Student: The target is the ABC transporter substrate-binding protein from Corynebacterium belfantii, possibly just one domain of it, and the binder is a nanobody of 112 residues. Here are the starting sequences.
Target: MRDDLKTRGEKVPAEQRPSAYVGGFLSKGHTGSRGTHGAYPPLAAIGANNVAAPAGNKAVTVDIEDLVNWNPDVVFLTASNMNMIRDDVAARPQLYDEVAAFHNGKLYSQLPYNFYGANSEIAIADAYYAGTVLAPEAFSDIDPVKKFDEITELFLGKKLYADFEAAGLTFGKVEL
Starting nanobody: EVQLVESGGGLVQAGGSLRLSCVASGITLGNGFNAWYRQPPGNERDWVATILAEHTFYADSVKGRFTVSRDNAKNTLYLQMNSLEPEDTATYYCWDAKNNIWGQGTLVTVSS

Co-folded model of the target and the binder:
Amino acid sequence: MRDDLKTRGEKVPAEQRPSAYVGGFLSKGHTGSRGTHGAYPPLAAIGANNVAAPAGNKAVTVDIEDLVNWNPDVVFLTASNMNMIRDDVAARPQLYDEVAAFHNGKLYSQLPYNFYGANSEIAIADAYYAGTVLAPEAFSDIDPVKKFDEITELFLGKKLYADFEAAGLTFGKVEL
Amino acid sequence: EVQLVESGGGLVQAGGSLRLSCVASGITLGNGFNAWYRQPPGNERDWVATILAEHTFYADSVKGRFTVSRDNAKNTLYLQMNSLEPEDTATYYCWDAKNNIWGQGTLVTVSS
Repeated sequence: MRDDLKTRGEKVPAEQRPSAYVGGFLSKGHTGSRGTHGAYPPLAAIGANNVAAPAGNKAVTVDIEDLVNWNPDVVFLTASNMNMIRDDVAARPQLYDEVAAFHNGKLYSQLPYNFYGANSEIAIADAYYAGTVLAPEAFSDIDPVKKFDEITELFLGKKLYADFEAAGLTFGKVEL
Repeated sequence: EVQLVESGGGLVQAGGSLRLSCVASGITLGNGFNAWYRQPPGNERDWVATILAEHTFYADSVKGRFTVSRDNAKNTLYLQMNSLEPEDTATYYCWDAKNNIWGQGTLVTVSS
């Protein structure tokens, strides 16, 4: 699956790849969307242009000014941290409106991939979904829900998307 | 108000057992996605166990010794901890994935 993700991501020339950011990565404190990861594995797996790469290879909180300056085309937000994300945006509406992805509603979910250990299977599923958003032609045959169930069935012996959905953890466009 | 409140921690000898409880209020745990984490003194928070609907998952370090369960009639998440070792010393937190809500934690100290 990692080789398939890499091959599909390479179909988009580097200069045509939209810039991307993952937010809501940290749950500690009131970081909201400012919790990010410069080497976020789902984005790395598809060769995405992660604007937070200068922040390093660990989960960190960044300043809102960094996010404004990076100005990503697309933002991914972790589904498990949506309340804190909404609060953070509501506290700084003018600053978030300066970020093109927030202004234009280019906000999409990611499922947490480390809430039952370091689980590469969920990260792979997140990468496939991110690919359908960032490179829709290269991922045109991918149904993210079916792919999630294929991956969880293969690695964990069970199709788990319906259980994730019942727990409020879904792939999709995020409305703030 | 939405809260998770842990209880049942304390001092226990190695080889002993404890049962932690996490009572939810303001939300219904149901068939949801809930977990126990622990934070050893001076360390980062580590994942311990997860329950998702009827499925359970465990960190390798606790597999076979710990059991996570949920009682929906009491809206309570449990962690049964058996064969405790000094390395299990930590503050234990319960977590609700949907709302990203953590409890205040309950301290477990395992003495040799």
What kind of protein is this, and where is its site?

Tutor: Substrate-binding proteins capture a ligand and hand it to their membrane transporter. The site considered here joins loop residues S27, A79–N81, N114–G117, K158, L160, G168 and L169 to helix residues N83, D163, F164, A166 and A167. F115, F164 and L169 offer greasy surface, S80, N81 and N83 are polar, and K158 and D163 carry opposite charges. Both chains are numbered sequentially from the first residue shown, not by an antibody scheme. Every structure and every binding effect discussed here is computed by a model, not measured in a laboratory. For the starting nanobody, our first reference, the model gives no dependable placement on the target.

Student: Take L52Y/A53S first. Both residues are in CDR2, and both substitutions add a hydroxyl group. What happens?

Tutor: The double mutant is predicted to diminish binding, so the starting nanobody stays the reference. Neither version is placed reliably enough to compare contacts, so the cause remains open, as does each substitution's share.

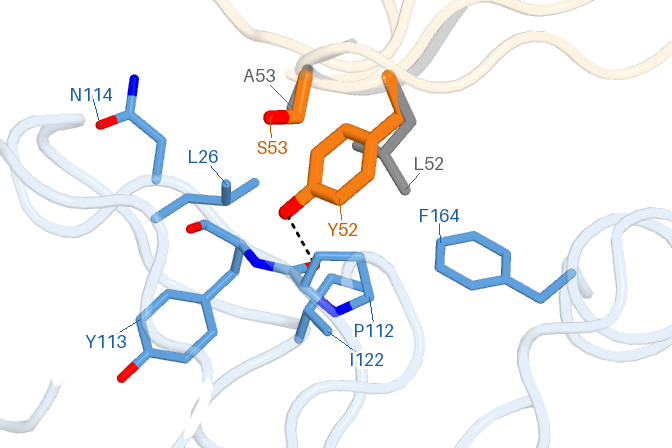
Close-up of L52Y/A53S, old side chains gray and new ones orange, near target residues L26, P112, Y113, N114, I122 and F164 in blue, with the old binder laid onto the new pose. Dashes in these pictures mark polar contacts in a single prediction; only those that persist from model to model count as bonds in the text.

Student: What about H55N, also in CDR2? It swaps an aromatic ring that can carry charge for a small, neutral amide.

Tutor: Predicted binding is improved, and this mutant becomes the reference. N55 hydrogen-bonds to the target's K158 and D163 and rests against K158. An amide can both donate and accept hydrogen bonds, which probably suits a spot between a base and an acid. H55 had no reliable placement, so its old contacts can't be compared.

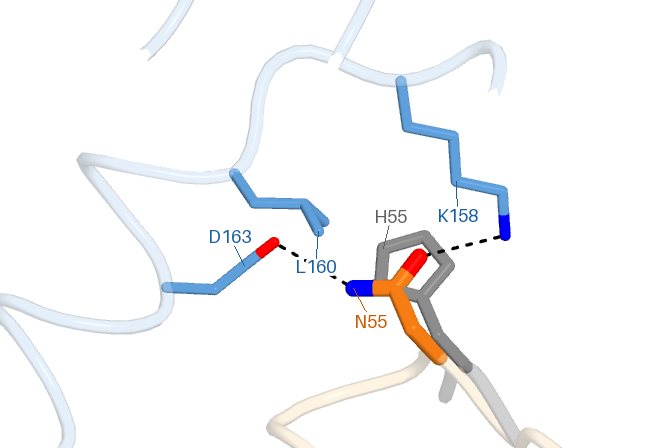
Close-up of H55N beside target residues K158, L160 and D163.

Student: Now N100L, in CDR3, which trades an amide for a greasy side chain.

Tutor: This one is predicted to diminish binding; the reference keeps N100. There, N100 hydrogen-bonds to the target's N81 and also pairs backbone to backbone with S80. Leucine's side chain can't form hydrogen bonds, so losing the N81 link is a likely reason. The mutant has no reliable pose to confirm it.

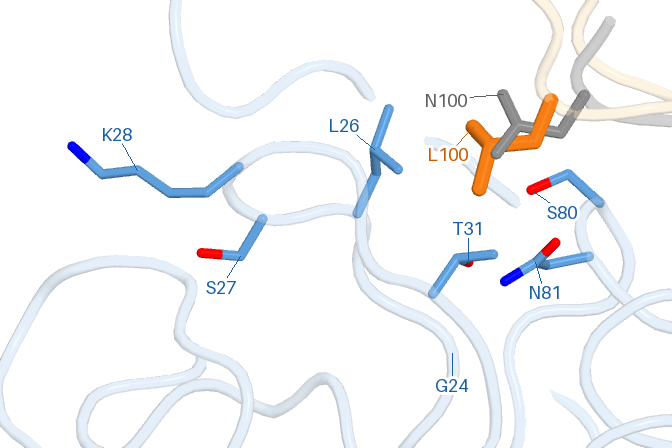
Close-up of N100L beside target residues G24, L26, S27, K28, T31, S80 and N81.

Student: F33R puts a long, positively charged side chain into CDR1 in place of an aromatic ring. How does it do?

Tutor: Predicted binding is greatly reduced, and F33 stays in the reference. F33 nestles against the target's F115, F164 and L169. A charged arginine is probably a poor match for such greasy surroundings, though the mutant's own contacts can't be read with confidence.

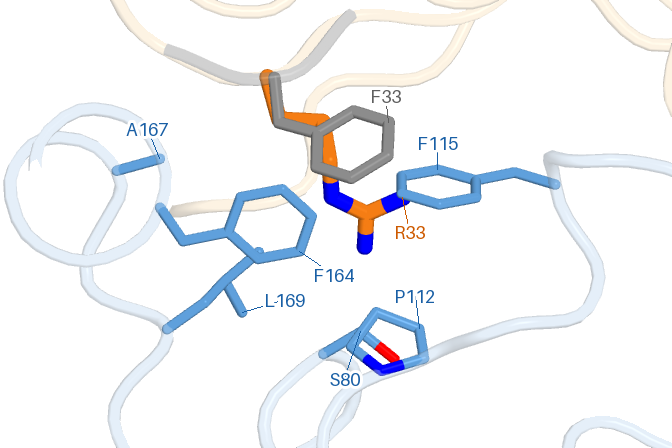
Close-up of F33R beside target residues S80, P112, F115, F164, A167 and L169.

Student: And T50Y, back in CDR2? Threonine is small, tyrosine large and aromatic, but both have a hydroxyl.

Tutor: Predicted binding is essentially unchanged, so the reference stands, yet the pose shifts. T50 touches the target's F115 and its side chain hydrogen-bonds to that residue's backbone. Y50 instead hydrogen-bonds to N119 and leans on L156. Elsewhere, the binder's Y37 gains contact with N114 and a hydrogen bond to N119, and R45 meets Y116. Meanwhile F33 loses F115 and L169, and W47 loses its hydrogen bond to F115's backbone. The gains and losses may roughly cancel.

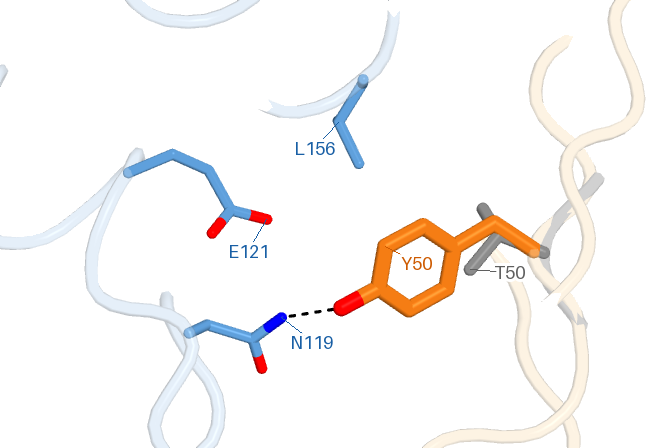
Close-up of T50Y beside target residues N119, E121 and L156, with the old binder laid onto the new pose.

Student: A53I gives CDR2 a bulkier greasy side chain. Does the extra size matter?

Tutor: The isoleucine mutant is predicted to diminish binding, and A53 remains in the reference. A53 sits against the target's D163. A larger, branched side chain may be too bulky beside that acid, but no reliable pose shows where I53 goes.

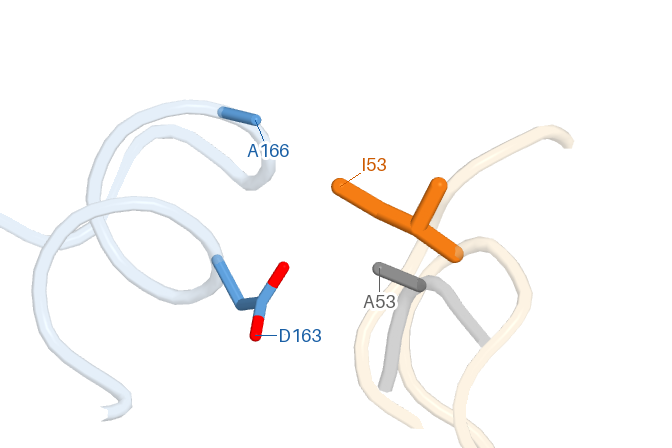
Close-up of A53I beside target residues D163 and A166.

Student: Next is G32S/T50P, one substitution in CDR1 and one in CDR2.

Tutor: Predicted binding is reduced, so neither substitution is carried forward. G32 makes only slight contact with the target's A167, whereas T50 touches F115 and hydrogen-bonds to its backbone. Proline has no hydroxyl to replace that bond, which may contribute. Still, the two changes came together and the mutant's pose is unreliable, so the blame can't be assigned.

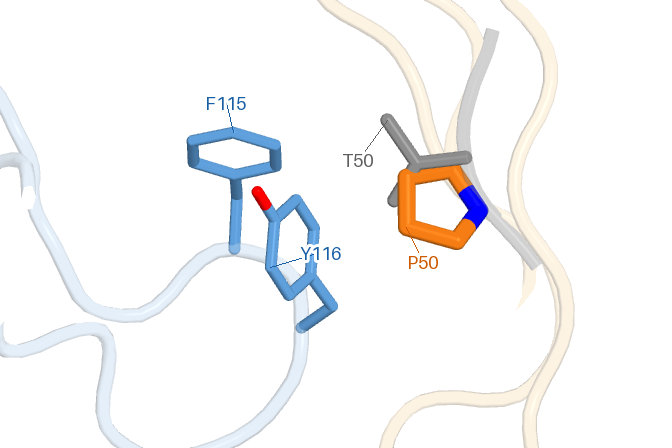
Close-up of T50P beside target residues F115 and Y116, with the variant laid onto the earlier design's pose.

Student: F33M keeps CDR1 greasy but replaces the flat ring with a flexible chain. What is the prediction?

Tutor: It is predicted to boost binding, and the M33 mutant becomes the reference. Like F33 before it, M33 lies against the target's F115, F164 and L169. Both side chains are apolar and suit that surface, but the same contacts before and after don't explain the gain.

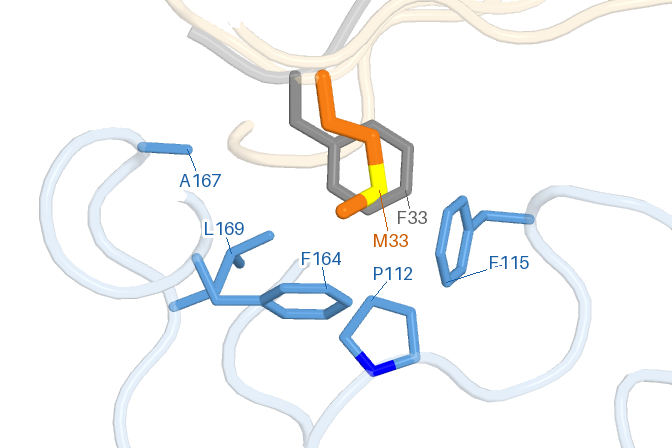
Close-up of F33M beside target residues P112, F115, F164, A167 and L169.

Student: L52F/F57Y changes two CDR2 positions: leucine becomes aromatic, and phenylalanine gains a hydroxyl.

Tutor: Predicted binding is greatly reduced; L52 and F57 stay. In the reference, L52 sits against the target's D163 and F164, while F57 only grazes Y116 and L160. The larger ring at 52 may fit poorly, but the pair doesn't isolate that effect, and the mutant has no trustworthy pose.

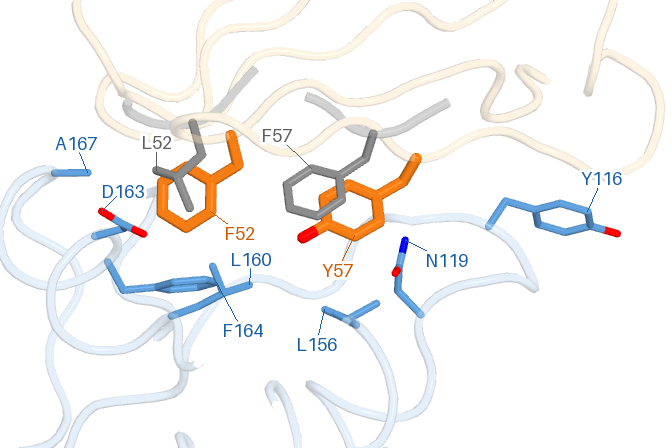
Close-up of L52F/F57Y beside target residues Y116, N119, L156, L160, D163, F164 and A167.

Student: How about G32S/M33L, two neighbors in CDR1?

Tutor: The pair leaves predicted binding about the same, and the reference is kept. S32 retains G32's slight contact with the target's A167, and L33 meets F115, F164 and L169 just as M33 does. Leucine is also apolar, which probably helps it stand in for methionine.

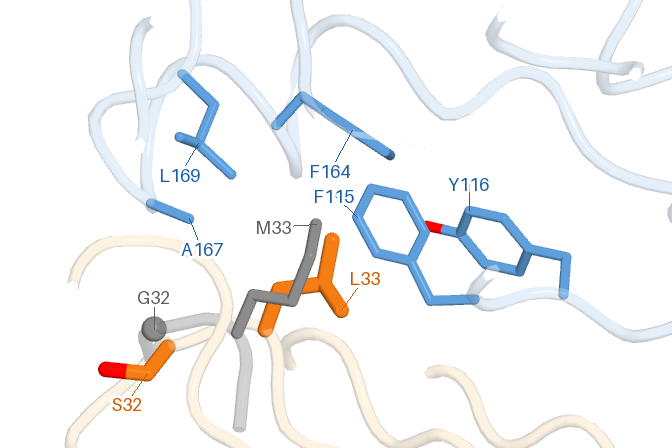
Close-up of G32S/M33L beside target residues F115, Y116, F164, A167 and L169.

Student: N99D, in CDR3, swaps a neutral amide for a negatively charged acid of similar size.

Tutor: No real change in binding is predicted, so N99 stays in the reference. Both N99 and D99 hydrogen-bond to the target's N83. That shared bond may be why the added charge makes little difference.

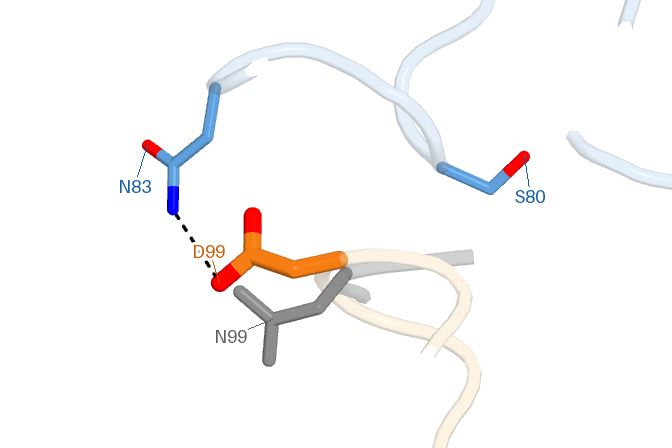
Close-up of N99D beside target residues S80 and N83.

Student: E54D shortens an acidic side chain in CDR2 but keeps its charge. Does the length count?

Tutor: Apparently not: predicted binding is unchanged, and the reference keeps E54. Neither acid has a lasting contact with the target, which fits the neutral result.

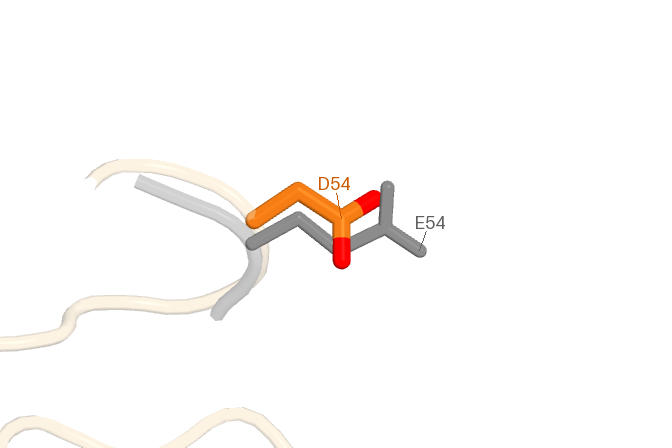
Close-up of E54D, with no target residue close enough to be drawn.

Student: Then G30K/A53G. A long, positively charged side chain enters CDR1, while a CDR2 residue loses its methyl group.

Tutor: Together they are predicted to boost binding by a large margin, and the double mutant becomes the reference. The contacts don't explain why. K30 settles on no target residue, as was true of G30, and G53 gives up A53's contact with D163. Since the substitutions were made together, neither can claim the gain.

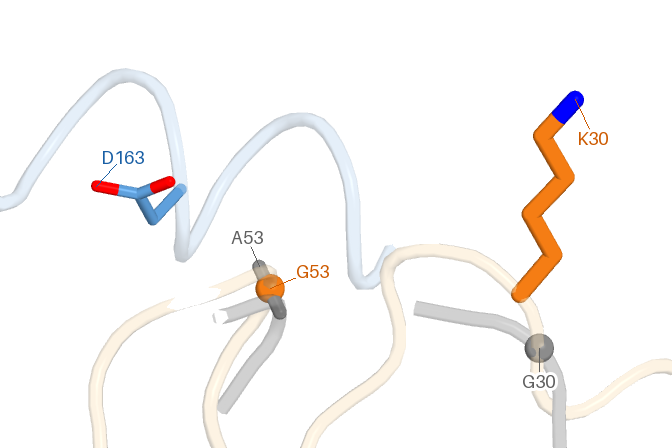
Close-up of G30K/A53G beside target residue D163.

Student: Does N99D behave differently in this new reference?

Tutor: It doesn't; predicted binding is again unchanged, and N99 is retained. The hydrogen bond to the target's N83 is present with either residue, so an amide and an acid seem interchangeable here too.

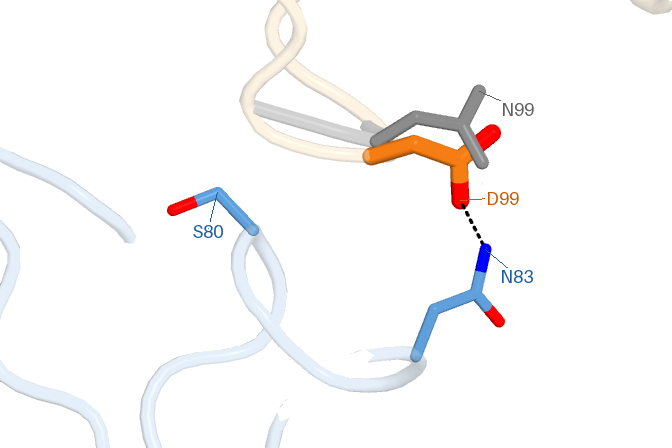
Close-up of N99D in the G30K/A53G background, beside target residues S80 and N83.

Student: N34L turns a polar CDR1 residue greasy. What then?

Tutor: Predicted binding stays level, and the reference keeps N34. Neither side chain makes a lasting contact with the target, so the switch in polarity has little there to act on.

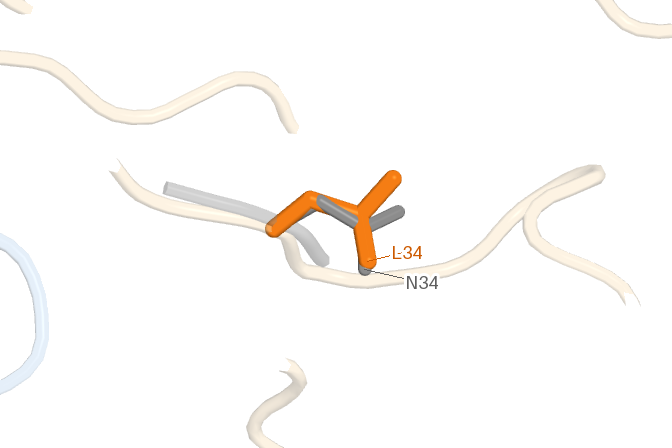
Close-up of N34L, with no target residue close enough to be drawn.

Student: T56L makes a similar switch in CDR2, from a hydroxyl to a larger greasy side chain.

Tutor: This mutant is also predicted to bind about as well as the reference, which remains in place. Neither T56 nor L56 holds a contact with the target, in keeping with the flat result.

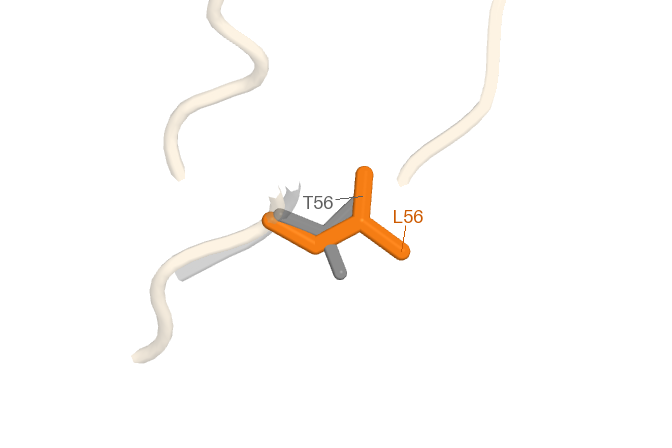
Close-up of T56L, with no target residue close enough to be drawn.

Student: What if M33F restores the aromatic ring in CDR1?

Tutor: Predicted binding is unchanged, so M33 stays. F33 still covers the target's F115, F164 and L169, and the binder's L52 picks up contact with L160 without a predicted benefit. Either apolar side chain seems to serve in this background, so the earlier preference for methionine may depend on the rest of the sequence.

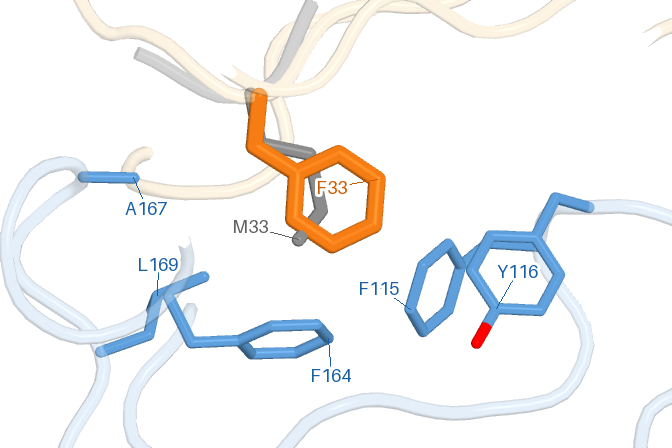
Close-up of M33F beside target residues F115, Y116, F164, A167 and L169.

Student: And T56L/N99D, combining a CDR2 and a CDR3 substitution?

Tutor: The combination makes no clear difference to predicted binding, and the reference is kept. L56 is still without a lasting target contact, and D99 keeps the hydrogen bond to N83, matching what each substitution does alone.

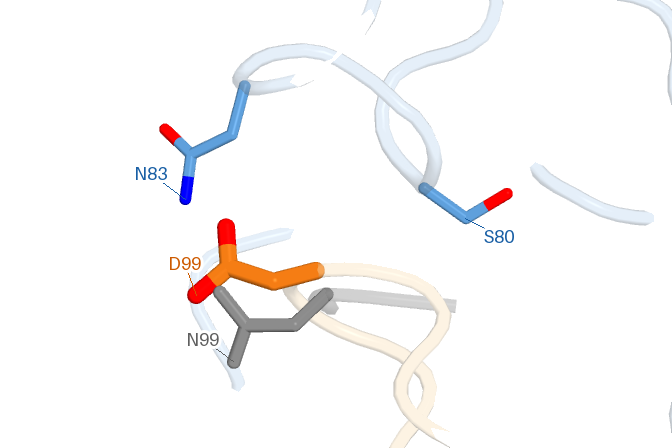
Close-up of N99D, from the T56L/N99D mutant, beside target residues S80 and N83.

Student: So which design is best overall, and what sets it apart from the start?

Tutor: It is the G30K/A53G mutant, which also carries H55N and F33M. Its predicted binding is far better than the starting nanobody's, with moderate confidence in the modelled interface.
Final nanobody: EVQLVESGGGLVQAGGSLRLSCVASGITLKNGMNAWYRQPPGNERDWVATILGENTFYADSVKGRFTVSRDNAKNTLYLQMNSLEPEDTATYYCWDAKNNIWGQGTLVTVSS

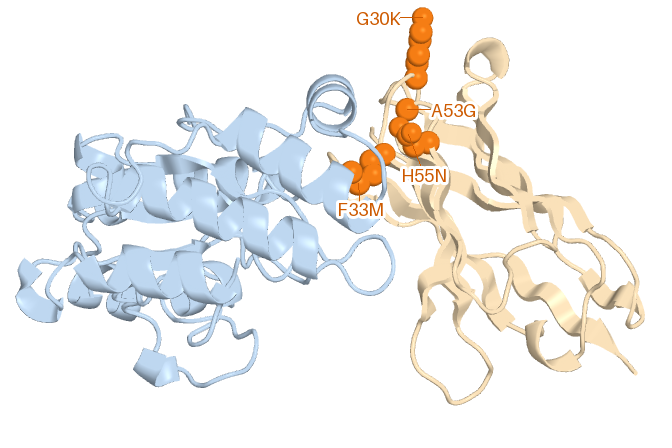
The whole final complex, target pale blue and binder pale orange, with the side chains that differ from the start shown as orange spheres.

Student: What does this target want from a binder, then?

Tutor: The predictions favor an apolar side chain at 33, against the target's F115, F164 and L169. Methionine, phenylalanine and leucine all keep those contacts, while arginine is strongly disfavored. At 55, asparagine is preferred over histidine and bonds with K158 and D163. N100 is worth keeping for its links to S80 and N81, while 99 accepts either asparagine or aspartate opposite N83.

In CDR2, T50 serves well by hydrogen-bonding to F115's backbone; tyrosine holds its own only in a shifted pose, and proline did poorly alongside G32S. Leucine looks best at 52, since tyrosine and phenylalanine both fared worse, though each came with a second substitution. Position 53 seems to want little bulk: isoleucine is disfavored, and glycine appears in the best design, but its effect can't be separated from K30's.

The framework residues Y37 and W47 also hydrogen-bond to the target's backbone around N114 and F115, W47 and W95 cover F115, and K98 rests on G168. None of these four was varied, so keeping them is a sensible default, not a tested rule. Positions 34, 54 and 56 touch nothing lasting, and the substitutions tried there change little. What to avoid, then, is charge in the greasy pocket, bulk beside D163, and the loss of CDR3's polar links.